Mutating an antibody Fv against an XRE family transcriptional regulator

The target was an XRE family transcriptional regulator from Comamonadaceae, possibly just one domain of the protein. The binder was an antibody Fv with a heavy chain (HC) and a light chain (LC).

Target sequence: MDNLKTRILGMKTEERDQLASSAGTTRGLLNQIAFGGKQIELGLADCFVALLPGLTLDGIPLTERARRQAKVRASAKRRRPAVAEAEQGV

Starting design: VH: QVQLQESGAEVMKPGASVKISCKATGYTLTSKAMEWMKQRPGGGLEYIGEIDLMDGFAYYNEKFKGKATFTADTSSNTAYMQLSSLTSEDSAVYYCARRTPNNNYWGQGTTLTVSS VL: DIELTQSPATLSVTPGDSVSLSCRASQSVEGGLHWYQQKSHEPPRLLIKYATTSASGIPSRFSGSGSGTDFTLSINSVETEDFGMYFCGQSKSSYDTFGGGTKLEIK

Co-folded model of the target and the binder:
């Protein structure tokens, strides 16, 4: 299963530390996630999803608050018409 | 610029507890992790663990579980380390530190002497 | 824990000498090895990060080499300000570990 913990453990030390810098966090926090059982909030989780191809929120150890926020956000997205999303472009 | 200021030297008796503080200034809100290190006379450094000042989550080296307890006061950007059941093996200089890929910041060190 | 063994324990040299300090890891740390200088009554100062990269503001006479388990800090033409303790530290594993240090002293 591809998840944030296994992605961190598979990185070379300098790559891990650069990930921390790019996400606006520290090597210590990445170690807390990989080894210490640290759960993170949705803002930081979204940064990791953006920085690591293939990673989704399901692969991130979220706090209970972040889990509820993510569930609410997903429910709101499912209520959008597909036509409206296409009209927003990209 | 990050600056770390530790509390002053301590002389303690065996069996007592001591609380060492580390105040951070210049810290950004994106990360407030604080690391703690021990250095005995003539010896190398030992990593004790770290605490996130934003939420108080602490991570310990297994060797120091039960010896060290981290707390934080987020409003003052101050980390604390309590050492319990002191013995002569706890006599050392204790550093707080914040190490990033580009910069290392260390407190000035707190000397703890445990003697009868 | 990953043990770091530094050798020699003491180097006695004259200013102008060139020296090499050794750090050996009990298992591979890949490139996650860093070198620190510590002068008397001061906290450690980062010299070399990730085995070979100089930290900001470090004189060019300091250089690092190695990977995996065997690492070297080289000081070309030691200056009087260089005397003190040198430590290696690794950040690959869940807990950082440090070597016991090499003391660089004036002969």
């Amino acid at each position: 299963m591809d998840n944030l913990k296994t992605r961190i453990l598979g990185m070379k030390t300098e790559e891990r530390d650069q990930l921390a810098s790019s996400a606006g966090t520290t090597r210590g926090l990445l170690n807390q996630i990989a080894f210490g059982g640290k759960q993170i909030e949705l803002g930081l989780a979204d940064c990791f999803v953006a920085l690591l191809p293939g990673l989704t929120l399901d692969g991130i150890p979220l706090t209970e608050r972040a889990r509820r926020q993510a569930k609410v956000r997903a429910s709101a997205k499912r209520r959008r018409p597909a036509v409206a999303e296409a009209e927003q472009g990209v | 610029q990050v600056q770390l200021q530790e509390s002053g030297a301590e002389v303690m008796k065996p069996g007592a507890s001591v609380k060492i503080s580390c105040k951070a200034t210049g810290y950004t809100l994106t990360s407030k992790a604080m690391e703690w290190m021990k250095q005995r006379p003539g010896g190398g450094l030992e990593y004790i663990g770290e605490i996130d000042l934003m939420d108080g989550f602490a991570y310990y080296n297994e060797k120091f579980k039960g010896k060290a307890t981290f707390t934080a006061d987020t409003s003052s950007n101050t980390a604390y380390m309590q050492l319990s059941s002191l013995t002569s093996e706890d006599s050392a200089v204790y550093y707080c530190a914040r190490r990033t890929p580009n910069n290392n910041y260390w407190g000035q060190g707190t000397t703890l002497t445990v003697s009868s | 824990d990953i043990e770091l063994t530094q050798s020699p324990a003491t180097l006695s040299v004259t200013p102008g000498d060139s020296v090499s300090l050794s750090c050996r890891a009990s298992q591979s740390v890949e490139g996650g090895l860093h070198w620190y200088q510590q002068k008397s009554h001061e906290p450690p100062r980062l010299l070399i990060k990730y085995a070979t990269t100089s930290a900001s503001g470090i004189p060019s006479r300091f250089s690092g080499s190695g990977s995996g388990t065997d690492f070297t800090l080289s000081i070309n033409s030691v200056e009087t300000e260089d005397f003190g303790m040198y430590f290696c530290g690794q950040s690959k594993s869940s807990y950082d570990t440090f070597g016991g240090g090499t003391k660089l002293e004036i002969k």

Numbering is sequential along each chain, not by an antibody scheme. Binder residues carry HC or LC, and unprefixed residues belong to the target. All structures and outcomes here are model predictions, not experimental results.

The site was a largely polar patch of helices and loops. In the starting model, HC E35 and LC D96 formed salt bridges with R27, while HC D52 and HC D55 paired with K38. LC Y50 lay against T13, E14 and D17, and LC S94 touched F35. Each mutant was built on, and compared with, the working design, meaning the best design up to that point.

1. HC I51V, HC F57L, LC Y50L and LC S94L together gave a large loss in predicted affinity. The mutant could not be placed reliably on the target. It had given up two aromatic rings, HC F57 against Q32 and K38, and LC Y50, which hydrogen-bonded to D17. Leucine offers neither a flat face nor a hydroxyl, but no single mutation could be blamed.

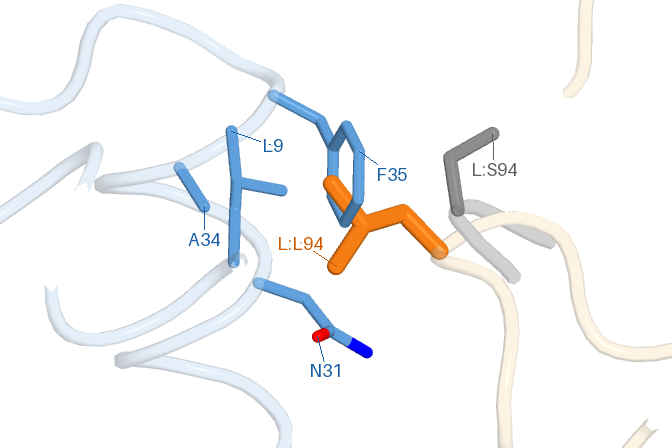
LC S94L laid onto the earlier pose near target L9, N31, A34 and F35, with the old side chain gray, the new one orange and target residues blue, as in the other close-ups. Each close-up shows one of several predicted models, with close polar atoms joined by dashes; the text counts only contacts that most of the models share.

2. In our computational screen, HC F57G in CDR-H2 was predicted to leave binding about unchanged. Glycine gave up the ring's contacts with Q32 and K38, and the salt bridge from HC D55 to K38 disappeared. A new backbone hydrogen bond from LC S93 to N31 may have compensated. The ring seemed dispensable here, but the working design kept it.

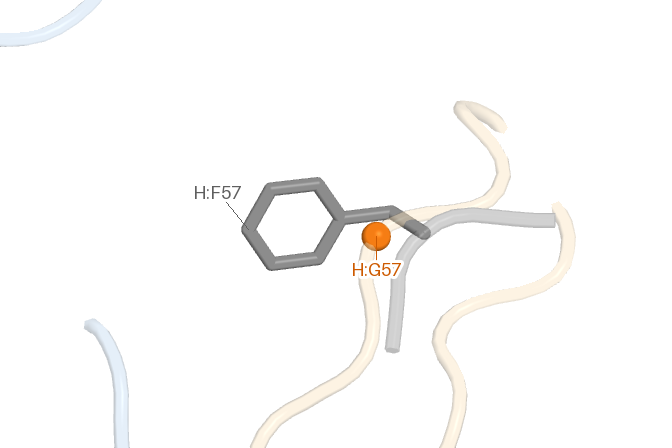
HC F57G, with the old binder laid onto the new pose and no target residue close enough to draw.

3. With HC D52E in CDR-H2, the binder was expected to hold the target more tightly than the working design did. The longer glutamate rested on T25 instead of pairing with K38, and the pose shifted. HC D55 also lost its salt bridge, while HC E50 reached T26, HC F57 reached L29 and HC T100 reached S21. The new fit apparently outweighed the lost charge pairs, and the mutation was carried forward.

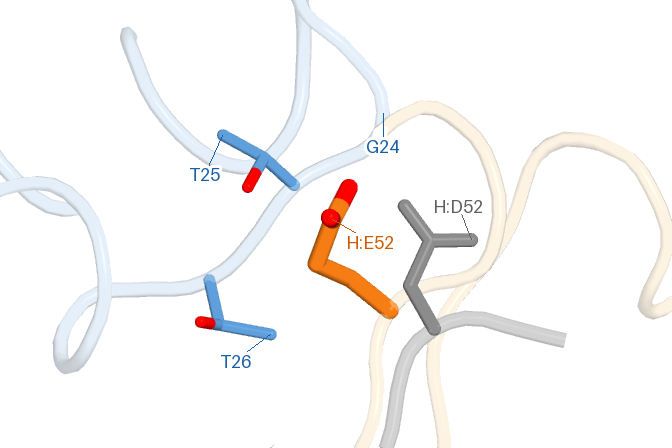
HC D52E beside target G24, T25 and T26, with the old binder laid onto the new pose.

4. Combining HC E52N, HC D55N, HC F57K and HC P101N caused a steep drop in predicted affinity. No dependable pose emerged. The mutations removed two acids from CDR-H2, put a lysine where the ring had touched L29 and K38, and replaced the CDR-H3 proline lying on D17 and Q18. A more positive loop may have suited K38 poorly, though the effects could not be separated.

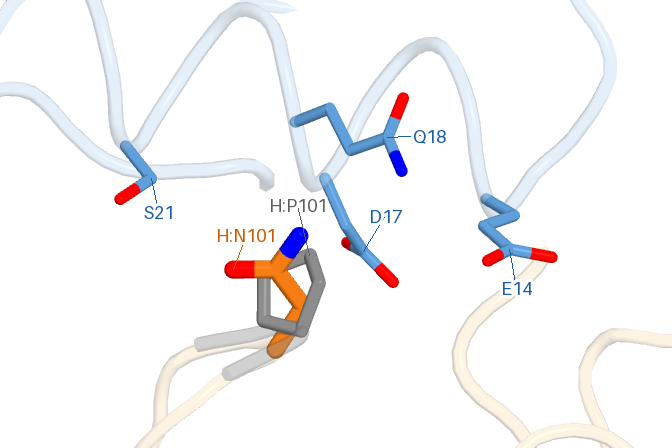
HC P101N with target E14, D17, Q18 and S21.

5. HC A33E in CDR-H1 was predicted to weaken binding severely. The alanine had only grazed T25 and T26, and with glutamate the model found no convincing complex. A long, charged side chain probably did not fit so close to this target loop. A light contact need not mean spare room.

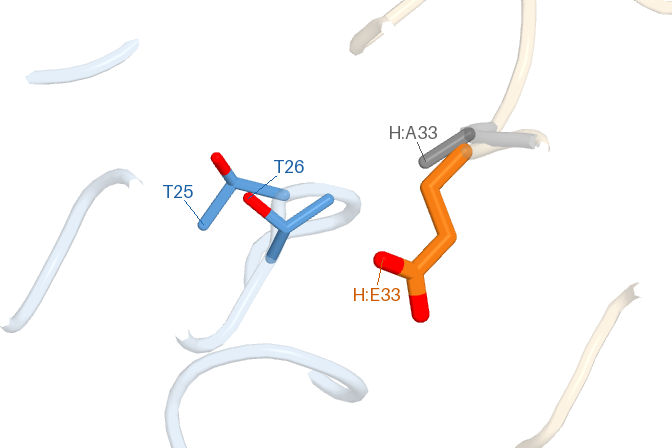
HC A33E laid onto the earlier pose beside target T25 and T26.

6. The binder with HC R99T, HC P101Y, LC G31D and LC S94Q was modelled as binding more tightly than the working design. Threonine removed a positive charge beside R27. HC Y101 covered E14, D17 and Q18, hydrogen-bonding to E14 and Q18. Where glycine had made no lasting contact, LC D31 hydrogen-bonded to the backbone of T13 and E14, despite the nearby E14 charge. LC Q94 settled against F35. The pose shifted, shedding some CDR-H2 contacts. This mutant could not apportion the credit, and all four mutations were carried forward.

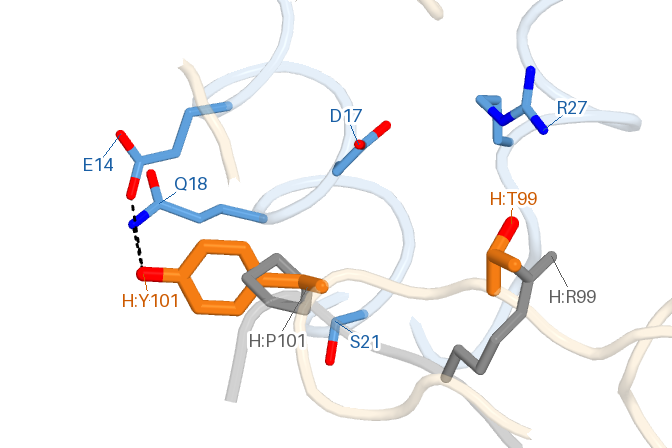
HC P101Y and HC R99T with target E14, D17, Q18, S21 and R27.

7. LC S91I in CDR-L3 left predicted affinity roughly level. Isoleucine kept the backbone hydrogen bond to R16, which needs no particular side chain, and added contacts with T13 and R27. HC E52, however, lost touch with T26. The extra bulk brought no net benefit, so serine stayed.

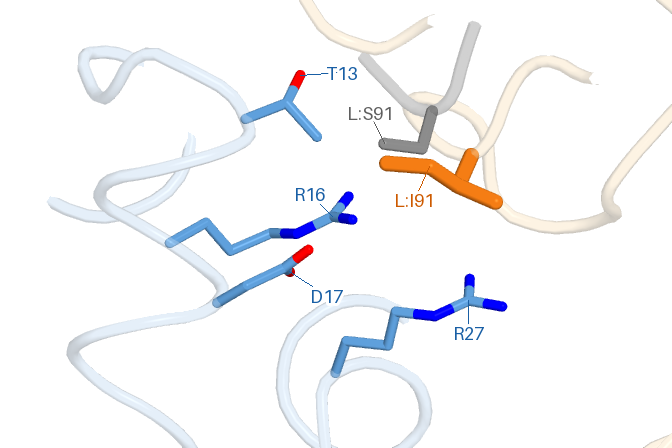
LC S91I with target T13, R16, D17 and R27.

8. The screen predicted little change in binding for LC K92R in CDR-L3. Arginine kept the backbone bond to R16 and added hydrogen bonds to T13 and the backbone of L9 and M11, while HC E50 gained one to T26. Against that, its charge sat near R16, and LC S91 lost its own bond to that residue. These effects may have cancelled, and lysine was retained.

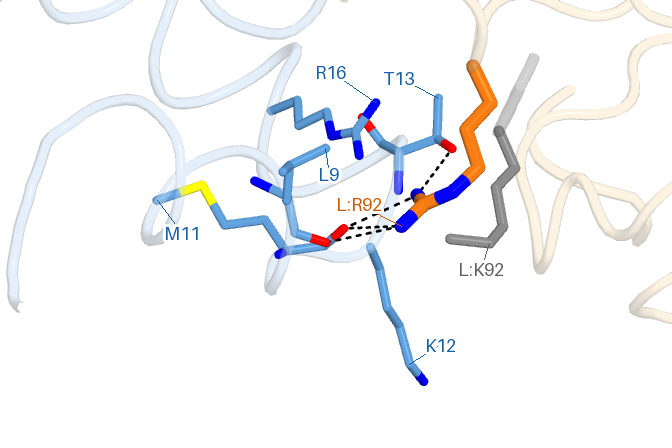
LC K92R with target L9, M11, K12, T13 and R16.

9. With HC N102E in CDR-H3, the binder was expected to grip the target more firmly than the working design. Asparagine had only brushed S21, whereas the longer glutamate hydrogen-bonded to it. HC E50 also gained a hydrogen bond to T26, and HC Y59 came to rest on G28. Better reach to the serine hydroxyl plausibly helped seat the heavy chain. This mutant became the working design.

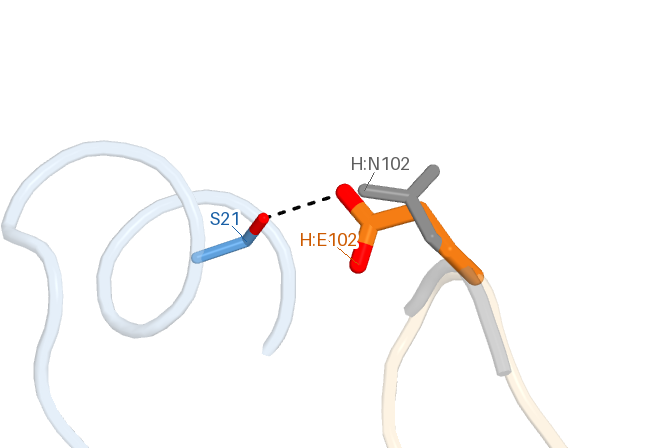
HC N102E with target S21.

10. HC T99W, HC E102S, LC D31H and LC S93Y jointly produced a large fall in predicted affinity. Tryptophan lay against R27, and tyrosine against F35 with a backbone bond to N31. However, HC S102 no longer reached S21, and LC H31 lost the hold on the T13 and E14 backbone. The added aromatic contacts apparently could not replace those polar ones.

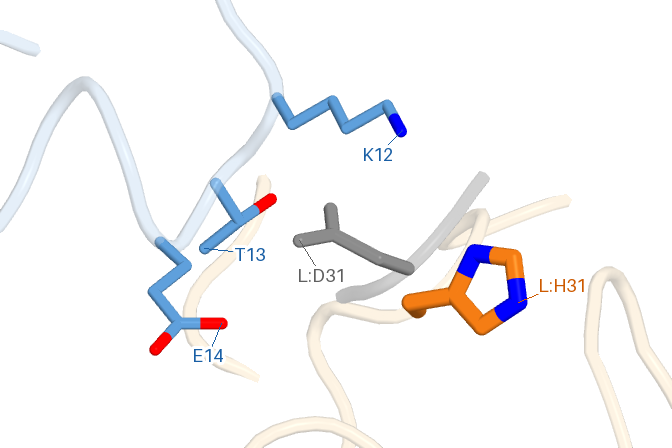
LC D31H with target K12, T13 and E14.

11. LC Y50R in CDR-L2 was predicted to weaken binding greatly. Tyrosine had spanned T13, E14 and D17 and hydrogen-bonded to D17. Arginine formed a salt bridge with D17 but left T13, and the pose shifted. HC Y59 came away from G28 and Q32, and HC Y101 lost its bond to E14. The ring's shape probably mattered more than a complementary charge.

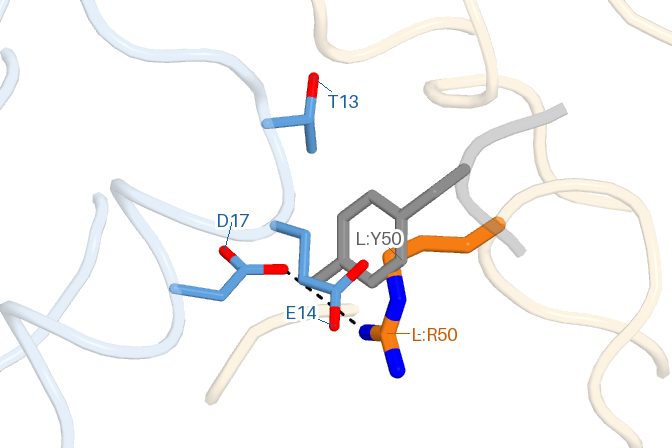
LC Y50R with target T13, E14 and D17.

12. The binder with LC S93P in CDR-L3 was modelled as binding far less tightly than the working design. Serine had skimmed R16, N31 and F35. Proline lay against F35 and made a backbone hydrogen bond to N31, but the salt bridge from HC E35 to R27 was lost. Proline restricts the backbone, so it may have disturbed the loop and the neighbouring fit around R27.

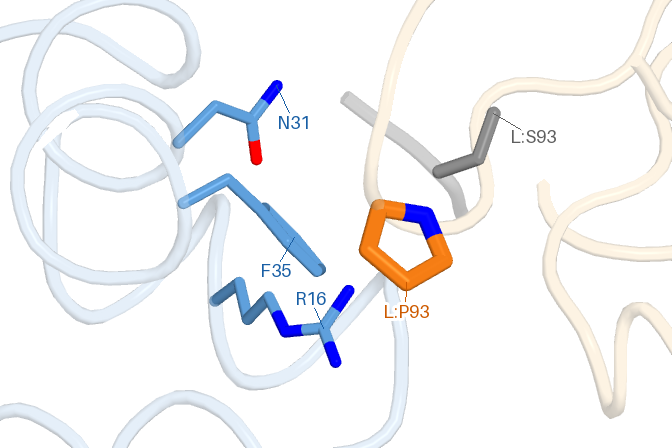
LC S93P with target R16, N31 and F35.

13. HC T99E in CDR-H3 brought a large loss in predicted affinity. Threonine had just grazed R27, and glutamate made no lasting target contact despite its opposite charge. R27 switched partners from HC E35 to HC E50, while the bonds from HC E50 to T26 and HC Y101 to E14 vanished. Another acid probably upset an already acidic pocket.

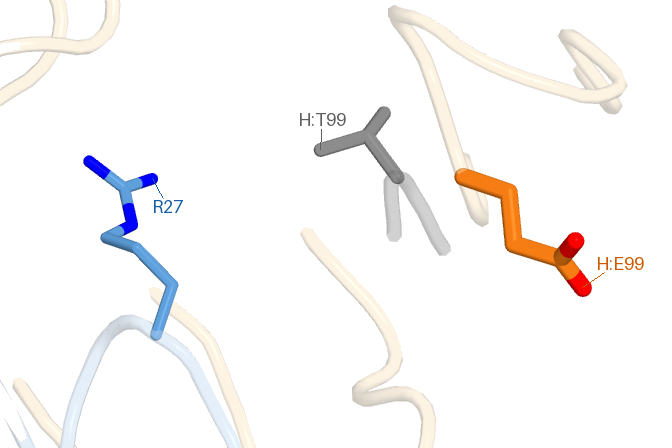
HC T99E with target R27.

14. In the screen, LC D31N in CDR-L1 was predicted to weaken binding sharply. Asparagine removed the like charge near E14 and hydrogen-bonded to that residue, but it lost the backbone bonds to T13 and E14 and the contact with K12. HC E50 also let go of T26. These target residues begin a helix, where exposed backbone NH groups suit a carboxylate, which may explain why the similarly sized amide fell short.

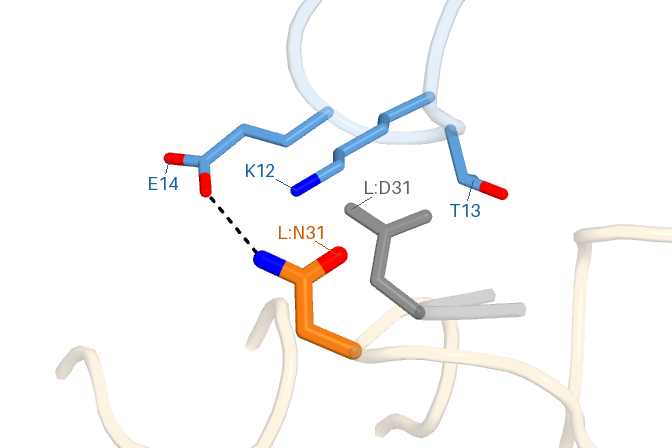
LC D31N with target K12, T13 and E14.

15. With HC E50Q, HC T99D, LC Y50W and LC S91R, the binder was expected to bind much more weakly than the working design. No reliable pose was found. The set neutralized the glutamate bonded to T26 and G28, enlarged the ring beside D17, and placed both an acid and an arginine near R27. Crowding or misplaced charge could have been responsible, but the cause remained unresolved.

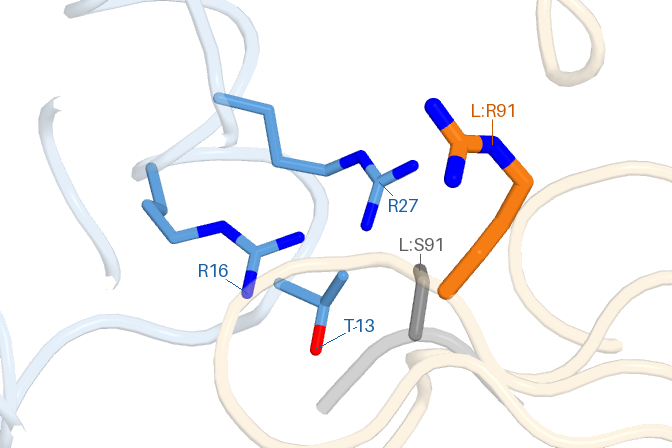
LC S91R laid onto the earlier pose near target T13, R16 and R27.

16. HC E35Y, HC E50K, LC D31G and LC S91Q together led to a steep decline in predicted affinity. The model again could not settle on a complex. The mutations removed a salt bridge partner of R27, reversed the charge beside T26 and G28, deleted the helix-binding aspartate and lengthened a side chain touching R27. Losing the aspartate was a plausible contributor, given mutant 14.

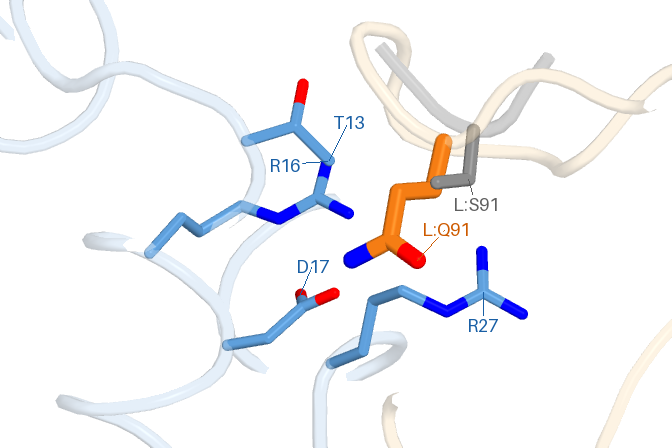
LC S91Q laid onto the earlier pose near target T13, R16, D17 and R27.

17. LC S93L in CDR-L3 was predicted to leave binding essentially unchanged. Like proline in mutant 12, leucine touched F35 and made a backbone bond to N31, but here the salt bridge from HC E35 to R27 survived. The comparison suggested that those local contacts added little and that proline's cost came from its wider effects. Serine stayed.

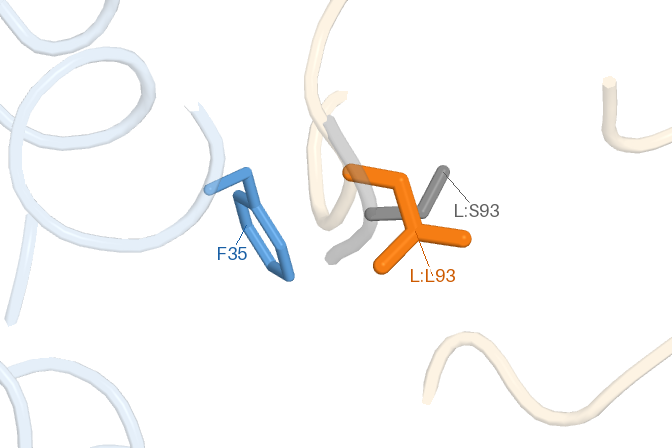
LC S93L with target F35.

18. The binder with HC Y101Q in CDR-H3 was modelled as binding less tightly than the working design. Glutamine touched only D17, giving up the tyrosine's contacts and hydrogen bonds with E14 and Q18. HC E50 also lost its bond to T26, and HC Y59 left G28. A flexible amide seemed a poor substitute for a broad ring with a hydroxyl, so tyrosine was kept.

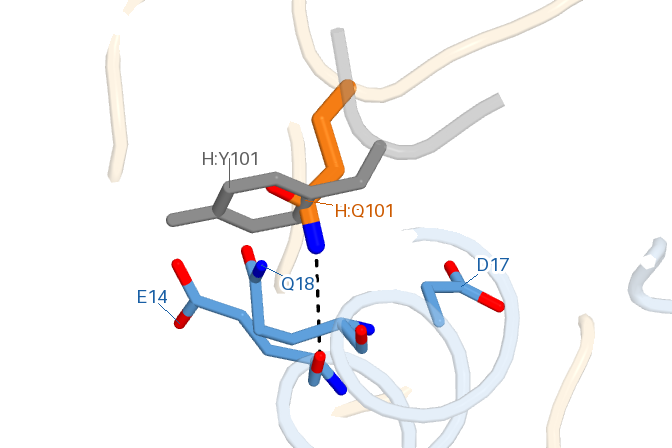
HC Y101Q with target E14, D17 and Q18.

The best design overall was mutant 9, carrying HC D52E, HC R99T, HC P101Y, HC N102E, LC G31D and LC S94Q. Its predicted binding was far better than that of the starting design, although the modelled interface was only moderately confident.

Final design: VH: QVQLQESGAEVMKPGASVKISCKATGYTLTSKAMEWMKQRPGGGLEYIGEIELMDGFAYYNEKFKGKATFTADTSSNTAYMQLSSLTSEDSAVYYCARTTYENNYWGQGTTLTVSS VL: DIELTQSPATLSVTPGDSVSLSCRASQSVEDGLHWYQQKSHEPPRLLIKYATTSASGIPSRFSGSGSGTDFTLSINSVETEDFGMYFCGQSKSQYDTFGGGTKLEIK

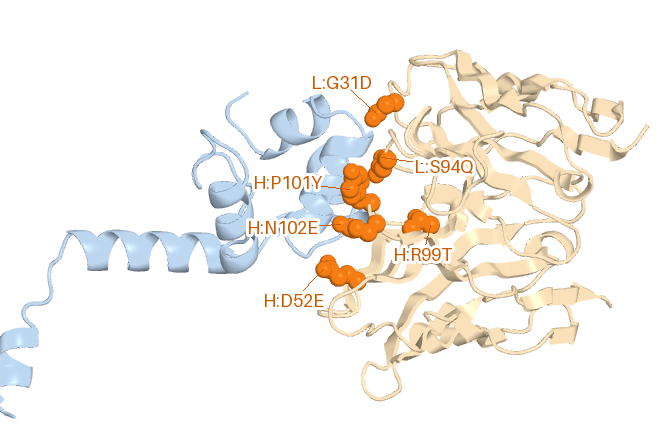
The whole final complex, with the target pale blue, the binder pale orange and side chains that differ from the start shown as orange spheres.

Against this target, the predictions favored a firm hold on the helix running from T13 to S21. That meant aspartate at LC 31 for the backbone at the helix start, tyrosines at LC 50 and HC 101 to cover and hydrogen-bond the surface around E14, D17 and Q18, and glutamate at HC 102 to reach S21.

Around R27, the favored arrangement had acids at HC 35 and LC 96, with a small, neutral threonine at HC 99, although threonine's benefit was never isolated. The loop around T26 was best met by glutamates at HC 50 and HC 52 and a small alanine at HC 33. Contacts with F35 and K38 seemed to matter less, and added bulk at LC 91 to LC 93 brought no predicted gain.

The predictions argued against glutamate at HC 33 or HC 99, proline at LC 93, asparagine at LC 31, arginine at LC 50 and glutamine at HC 101. More generally, they favored preserving the surrounding hydrogen bonds and salt bridges over matching a nearby charge or adding local contacts.